The target is human calsequestrin-2, a calcium-storage protein of heart muscle: LNFPTYDGKDRVVSLSEKNFKQVLKKYDLLCLYYHEPVSSDKVTQKQFQLKEIVLELVAQVLEHKAIGFVMVDAKKEAKLAKKLGFDEEGSLYILKGDRTIEFDGEFAADVLVEFLLDLIEDPVEIISSKLEVQAFERIEDYIKLIGFFKSEDSEYYKAFEEAAEHFQPYIKFFATFDKGVAKKLSLKMNEVDFYEPFMDEPIAIPNKPYTEEELVEFVKEHQRPTLRRLRPEEMFETWEDDLNGIHIVAFAEKSDPDGYEFLEILKQVARDNTDNPDLSILWIDPDDFPLLVAYWEKTFKIDLFRPQIGVVNVTDADSVWMEIPDDDDLPTAEELEDWIEDVLSGKIN

The starting binder is a nanobody, numbered sequentially rather than by an antibody scheme: QVQLQESGGGLVQAGGSLRLSCTTSGFKIDHYAFSWFRQAPGEEREFVGAISWQGSTTDYADSVKGRFTISRDNAKNTFYLQMNSLKTEDTAVYYCAKSRYRFWDYTPSEYDYWGQGTQVTVSS

Modelled complex:
Amino acid sequence: LNFPTYDGKDRVVSLSEKNFKQVLKKYDLLCLYYHEPVSSDKVTQKQFQLKEIVLELVAQVLEHKAIGFVMVDAKKEAKLAKKLGFDEEGSLYILKGDRTIEFDGEFAADVLVEFLLDLIEDPVEIISSKLEVQAFERIEDYIKLIGFFKSEDSEYYKAFEEAAEHFQPYIKFFATFDKGVAKKLSLKMNEVDFYEPFMDEPIAIPNKPYTEEELVEFVKEHQRPTLRRLRPEEMFETWEDDLNGIHIVAFAEKSDPDGYEFLEILKQVARDNTDNPDLSILWIDPDDFPLLVAYWEKTFKIDLFRPQIGVVNVTDADSVWMEIPDDDDLPTAEELEDWIEDVLSGKIN
Amino acid sequence: QVQLQESGGGLVQAGGSLRLSCTTSGFKIDHYAFSWFRQAPGEEREFVGAISWQGSTTDYADSVKGRFTISRDNAKNTFYLQMNSLKTEDTAVYYCAKSRYRFWDYTPSEYDYWGQGTQVTVSS
Repeated sequence: LNFPTYDGKDRVVSLSEKNFKQVLKKYDLLCLYYHEPVSSDKVTQKQFQLKEIVLELVAQVLEHKAIGFVMVDAKKEAKLAKKLGFDEEGSLYILKGDRTIEFDGEFAADVLVEFLLDLIEDPVEIISSKLEVQAFERIEDYIKLIGFFKSEDSEYYKAFEEAAEHFQPYIKFFATFDKGVAKKLSLKMNEVDFYEPFMDEPIAIPNKPYTEEELVEFVKEHQRPTLRRLRPEEMFETWEDDLNGIHIVAFAEKSDPDGYEFLEILKQVARDNTDNPDLSILWIDPDDFPLLVAYWEKTFKIDLFRPQIGVVNVTDADSVWMEIPDDDDLPTAEELEDWIEDVLSGKIN
Repeated sequence: QVQLQESGGGLVQAGGSLRLSCTTSGFKIDHYAFSWFRQAPGEEREFVGAISWQGSTTDYADSVKGRFTISRDNAKNTFYLQMNSLKTEDTAVYYCAKSRYRFWDYTPSEYDYWGQGTQVTVSS
């Protein structure tokens, strides 16, 4: 996205007990920054000012959309925050209809704009043509679901749509009402397929037809793929989802030939090991996180723009990285598997 | 269909305790705030306390603060009112109510679904 210069107009509204009902009624989608009290400390003031500027810029970029942008001061409006159920100062909440989403991603204008744009779309994308099937099939780095239903009035489609709302915008939900599309995708009536990232075959969700609760539970139990891409819009939530206090982290710059090749090797390792519940590789493309490159290079003492795989301790950020020589061969899938086994068994710490 | 059903009321001696339950169905309970109200004969419904949509925050009327505790169990679709140190002035029909919104309010008109009520009688 190419962002304009902030024009200086104040678009972010300060909420109070006097105006919050009117503001909440006005917008179906509302971006709410629950901020710490503004203090005389220079660091805290600067951090608040930067976040305020980000919000004002996002509000400017999205001014043609029906999206509200608001702030709640944790001290001045403590009673209002309590009514709204906000308990963590410094958090960003997205209110969509009756749903409240705590934003656990990078507080950056481009990340927020894309997140909010995804939220204003319908939670389920309808597929009705061969071209749309091909577009669906090209999505490989997201969790995605697809179901075949009689119509949008079907109770089973409505349950599917409600499940999609729970996971929007992180997980892609698709549906078809067309028998030809269903046949091409090998879907039976009221059947839902679950696609784990980078896998050759989907998982048919068992025990059709499903309730919303059954679909939500299945998806929650399968949210940790064997290979998953770290995304700016959910990076903190993903990082909190460790296995036994560690992350296996792989840096692969998709736009670089060596990074692309390394990612293809990682995909093969994931496919060959998808039955291992103790393995989830977190793929990071450094091009997704330009503001964090310097921090991660310093913290991990590695070059992020070269193929890297390592293990990171979530408590203290200690890390150990596989040695991959500068001058030639990427590790084979077998070499990666052997290294991973050493990590999981505790030989590498 | 949205349903709320209170239970657990009864007769109790002053100083005693009761636990009321509100069982719910037909809606996504984790989207909404909930409140308990009470009504004595000849009186208007009175706010007792509220709990946020995620259960992290609560509020109480001054008359019950420190004696009553609201909690929720979303897995069981149930809300609770634990009433301790009961007084004769706590005698009322107790109602659980679903907010129209993710936030609570102190006025009954902001609640779109109500239970049938359960009688609590505190004897001296």

The nanobody's CDR3 lies against two lysine-rich target helices, where Phe20, Leu24 and Leu84 offer a hydrophobic patch. CDR2 meets the target loop from Gly85 to Asp87, while CDR1 reaches the acidic Asp98 and Glu212. However reasonable they look, all structures and binding effects here are computed, not measured. Each design modifies the best so far, called the incumbent.

What happens if W104R swaps a CDR3 ring for a positive charge? Computed binding drops steeply. Binder Trp104 rests against target Lys82 and Lys83, whereas the arginine design finds no reliable placement. A ring can lie along the hydrocarbon stems of lysines, but arginine is probably repelled by their charged tips.

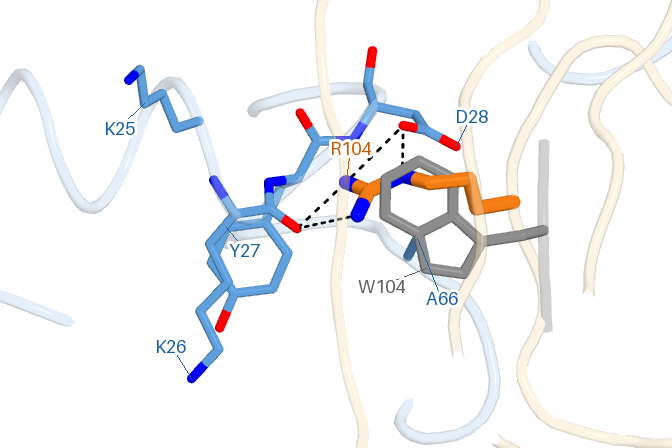
W104R near target Lys25, Tyr27 and Asp28, with the old binder laid onto the new pose (old side chain gray, new orange, target residues blue). Throughout, dashed lines are the polar contacts of just the one model drawn; the description keeps to bonds found in a majority of the models.

Can lysine stand in for arginine in CDR3, as in R102K? The change is expected to hurt. Binder Arg102 touches target Leu95 and hydrogen-bonds to Thr100 and the backbones of Gly97 and Arg99. Lysine bonds to the Asp98 backbone instead, and binder His31 loses its hydrogen bond to that residue. Since the charge is unchanged, arginine's broad, branched head seems to be what counts.

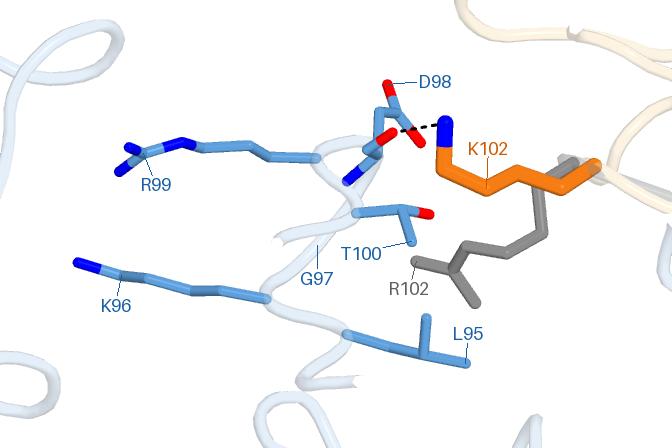
R102K beside the target stretch from Leu95 to Thr100.

What about a smaller ring, through W104F? Computed binding goes up, and this design becomes the incumbent. Phenylalanine keeps the packing against target Lys82 and Lys83 and adds a backbone-to-backbone hydrogen bond with Lys83. Binder Asp59 and Asp105 gain salt bridges to these lysines, although binder Thr58 gives up a hydrogen bond. The compact ring may let the loop settle closer.

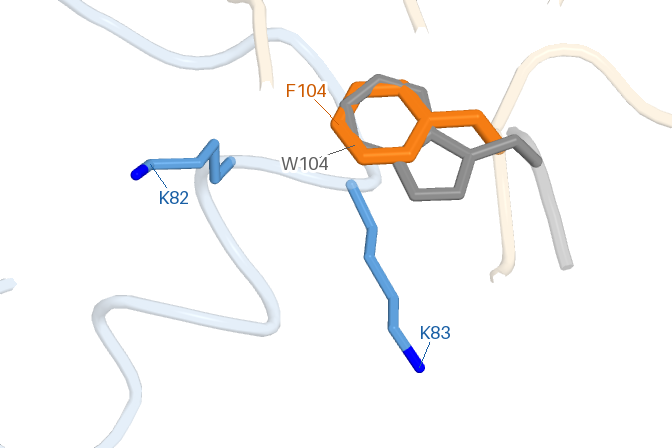
W104F with target Lys82 and Lys83.

How does H31K fare, placing a CDR1 lysine beside target Asp98? It makes a poorer predicted binder. Like histidine, lysine leans on Asp98 without forming a salt bridge, and neighboring binder Tyr32 loses its hydrogen bond there. Opposite charges can be close and still fail to pair.

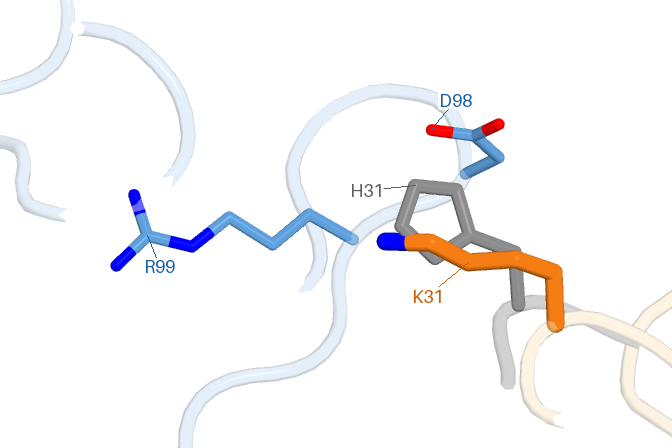
H31K with target Asp98 and Arg99.

And a short polar side chain at that position, H31T? This is predicted to be tolerated, without displacing the incumbent. Threonine maintains the contact with target Asp98, while binder Tyr32 and Trp53 lose hydrogen bonds. So the missing Tyr32 bond cannot by itself explain the lysine result.

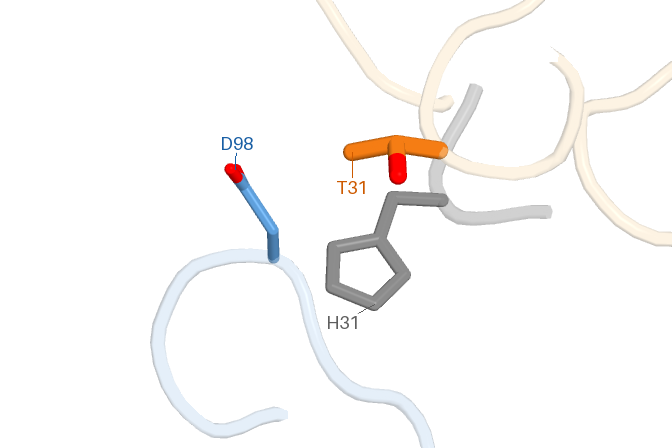
H31T next to target Asp98.

What does the longer reach of H31R do? Computed binding stays about level, so His31 remains. Arginine preserves the packing against target Asp98 and forms salt bridges with both Asp98 and Glu165. The contacts do not explain why this brings no benefit.

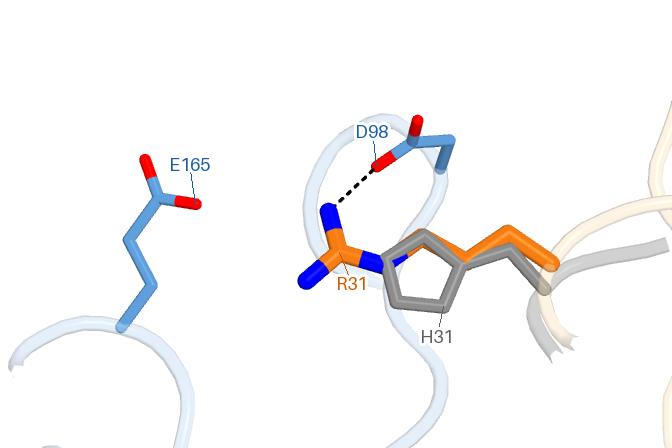
H31R with target Asp98 and Glu165.

Suppose arginine goes into CDR2 instead, as S56R? The change is predicted to be advantageous and joins the incumbent. Binder Ser56 touches target Asp87 and hydrogen-bonds to the Gly85 backbone. Arginine trades that bond for salt bridges with Asp87 and Glu102, and binder Trp53 also comes against Glu102. A long cation apparently suits two carboxylates that serine cannot span.

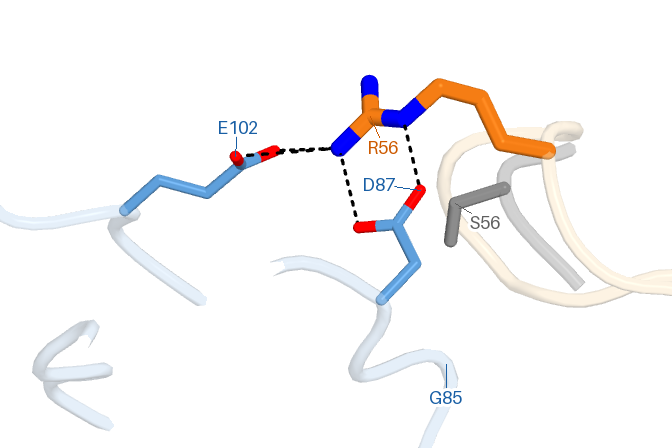
S56R among target Gly85, Asp87 and Glu102.

What follows when H31E in CDR1 is paired with F103H in CDR3? The pair is predicted to be severely damaging. In the incumbent, His31 contacts target Asp98 and Arg99, and Phe103 nestles among target Phe20, Lys21, Leu24 and Leu84. The new design has no trustworthy bound structure. Glutamate may repel Asp98, and histidine may be too polar for the patch, but the effects cannot be separated.

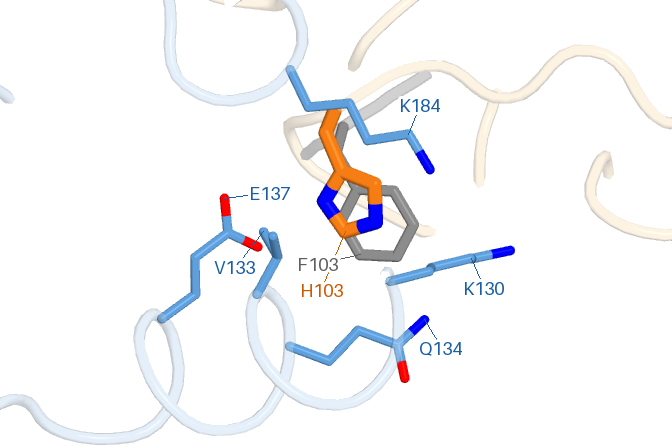
F103H near target Lys130, Val133 and Gln134, with the old binder laid onto the new pose.

How do Q54Y and F103L work together, adding a ring to CDR2 and removing one from CDR3? Computed binding is essentially unchanged, and the incumbent stays. The nanobody, however, sits differently. Binder position 54 leaves target Gly85 for Asp28, Gly97 and Asp98, while Leu103 meets target Leu29, Ile67 and Ile120 instead of the Phe20 patch. This tie therefore says little about how leucine would fit the original site.

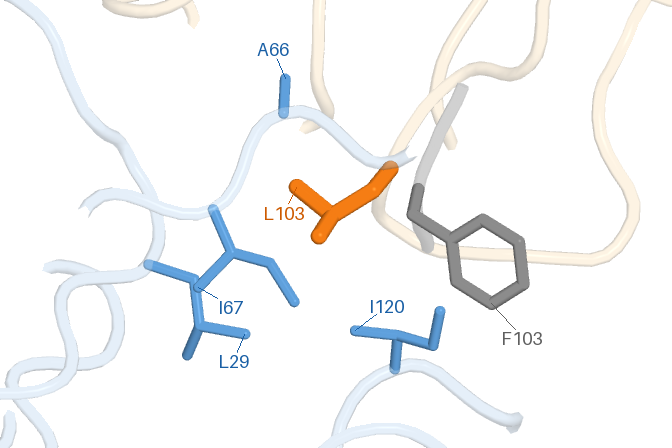
F103L with target Leu29, Ile67 and Ile120, the old binder overlaid on the new pose.

What if F103E introduces an acid while F104W restores tryptophan? The result is a far poorer predicted binder. The incumbent's two phenylalanines cover the target's hydrophobic patch and its Lys82 and Lys83, and no convincing complex emerges once both are replaced. Since the starting design docks with Trp104, a charge facing the patch is the likelier main cause, though it is not tested alone.

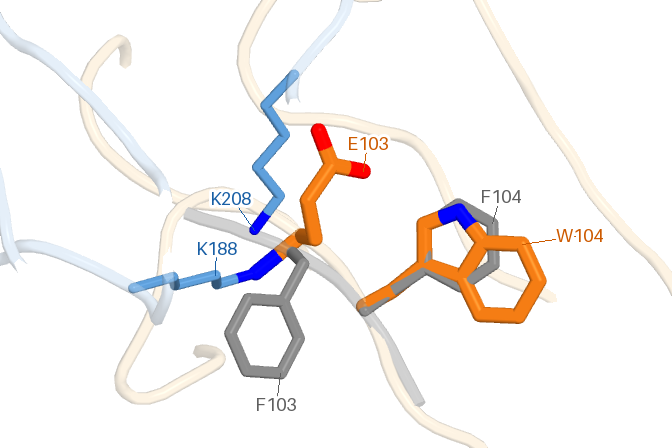
F103E and F104W near target Lys188 and Lys208, the old binder overlaid on the new pose.

What comes of shortening one side chain with Q54S and adding a hydroxyl to another with F103Y? Computed binding rises sharply, and both changes pass into the incumbent. Binder Ser54 keeps glutamine's hydrogen bond to the target Gly85 backbone with less bulk. Tyr103 retains phenylalanine's contacts and also reaches target Lys83. Elsewhere, binder Trp53 picks up target Tyr93, and binder Arg102 bonds to the Arg99 backbone. The interface seems to seat more snugly, but neither change can claim the credit alone.

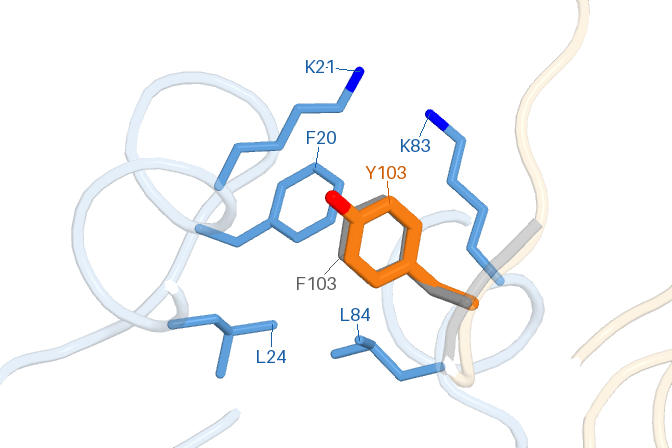
F103Y among target Phe20, Lys21, Leu24, Lys83 and Leu84.

What do two CDR2 acids, T57E and T58E, do near target Lys82? They are expected to hurt badly. Binder Thr57 hydrogen-bonds to the Lys82 backbone and fits against Gly85, while Thr58 only grazes Lys82. With glutamates, the placement becomes uncertain. Losing a close backbone fit may outweigh any attraction to the lysine.

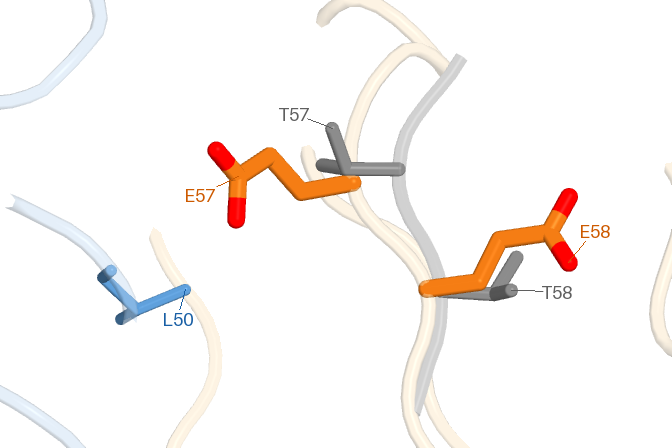
T57E and T58E with target Leu50, the old binder superimposed on the new pose.

How does the nanobody respond when K28S and R56G remove positive charges from CDR1 and CDR2? Computed binding falls a long way. Binder Lys28 loses its salt bridge to target Glu212, with serine merely brushing His166. Glycine at 56 forfeits the bridges to Asp87 and Glu102, and binder Trp53 and Ser54 lose contacts too. Lost charge pairing is a plausible cause, perhaps compounded by a floppier loop.

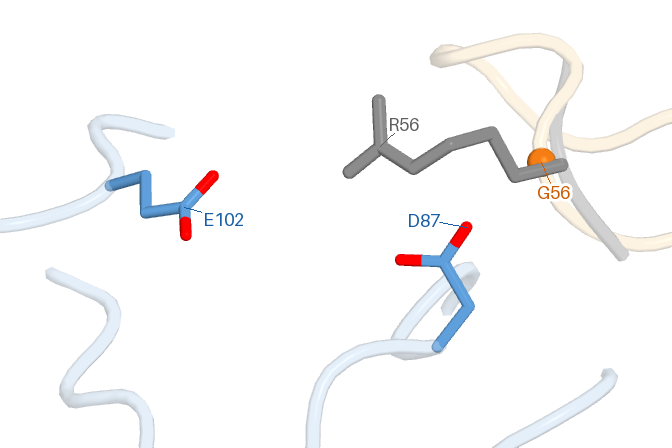
R56G with target Asp87 and Glu102.

What about adding one CDR3 tyrosine and removing another, through R100Y and Y103Q? This is predicted to be highly damaging, and no dependable pose results. Binder Arg100 has no lasting target contact, whereas Tyr103 covers the hydrophobic patch. Losing that ring is the natural suspect, although position 100 could influence the loop's shape.

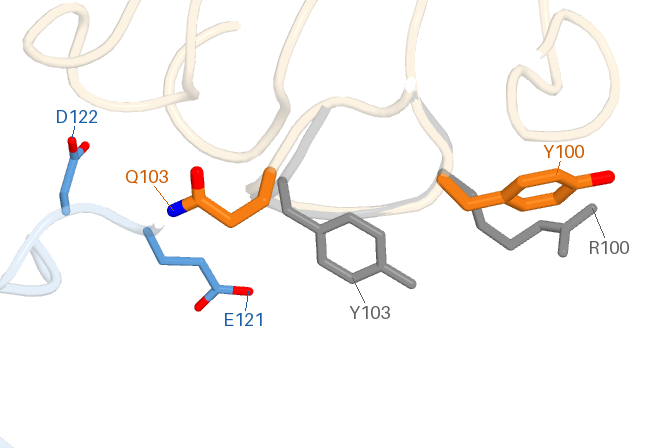
R100Y and Y103Q near target Glu121 and Asp122, the old binder superimposed on the new pose.

The best design overall, a far better predicted binder than the start, carries Q54S, S56R, F103Y and W104F: QVQLQESGGGLVQAGGSLRLSCTTSGFKIDHYAFSWFRQAPGEEREFVGAISWSGRTTDYADSVKGRFTISRDNAKNTFYLQMNSLKTEDTAVYYCAKSRYRYFDYTPSEYDYWGQGTQVTVSS

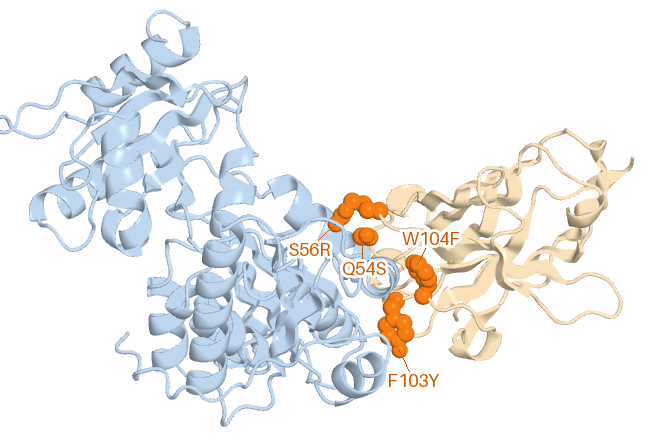
The final complex, with the target pale blue, the binder pale orange and side chains that differ from the start as orange spheres.

What, then, does this target want? The predictions favor an aromatic pair in CDR3: tyrosine at 103 on the hydrophobic patch, tested together with serine at 54, and phenylalanine at 104 along target Lys82 and Lys83. They favor arginine at binder position 102 for hydrogen bonds to the target backbone, and at 56 for salt bridges to Asp87 and Glu102. Binder Lys28 and Thr57 look worth keeping, on the evidence of paired changes, while no replacement tried for His31 offers a gain.

The predictions disfavor arginine at 104 and lysine at 31 or 102. They also go against the combinations that put histidine, glutamine or glutamate at 103, or acids at 57 and 58. An opposite charge nearby appears insufficient unless the side chain's shape and reach also suit the site.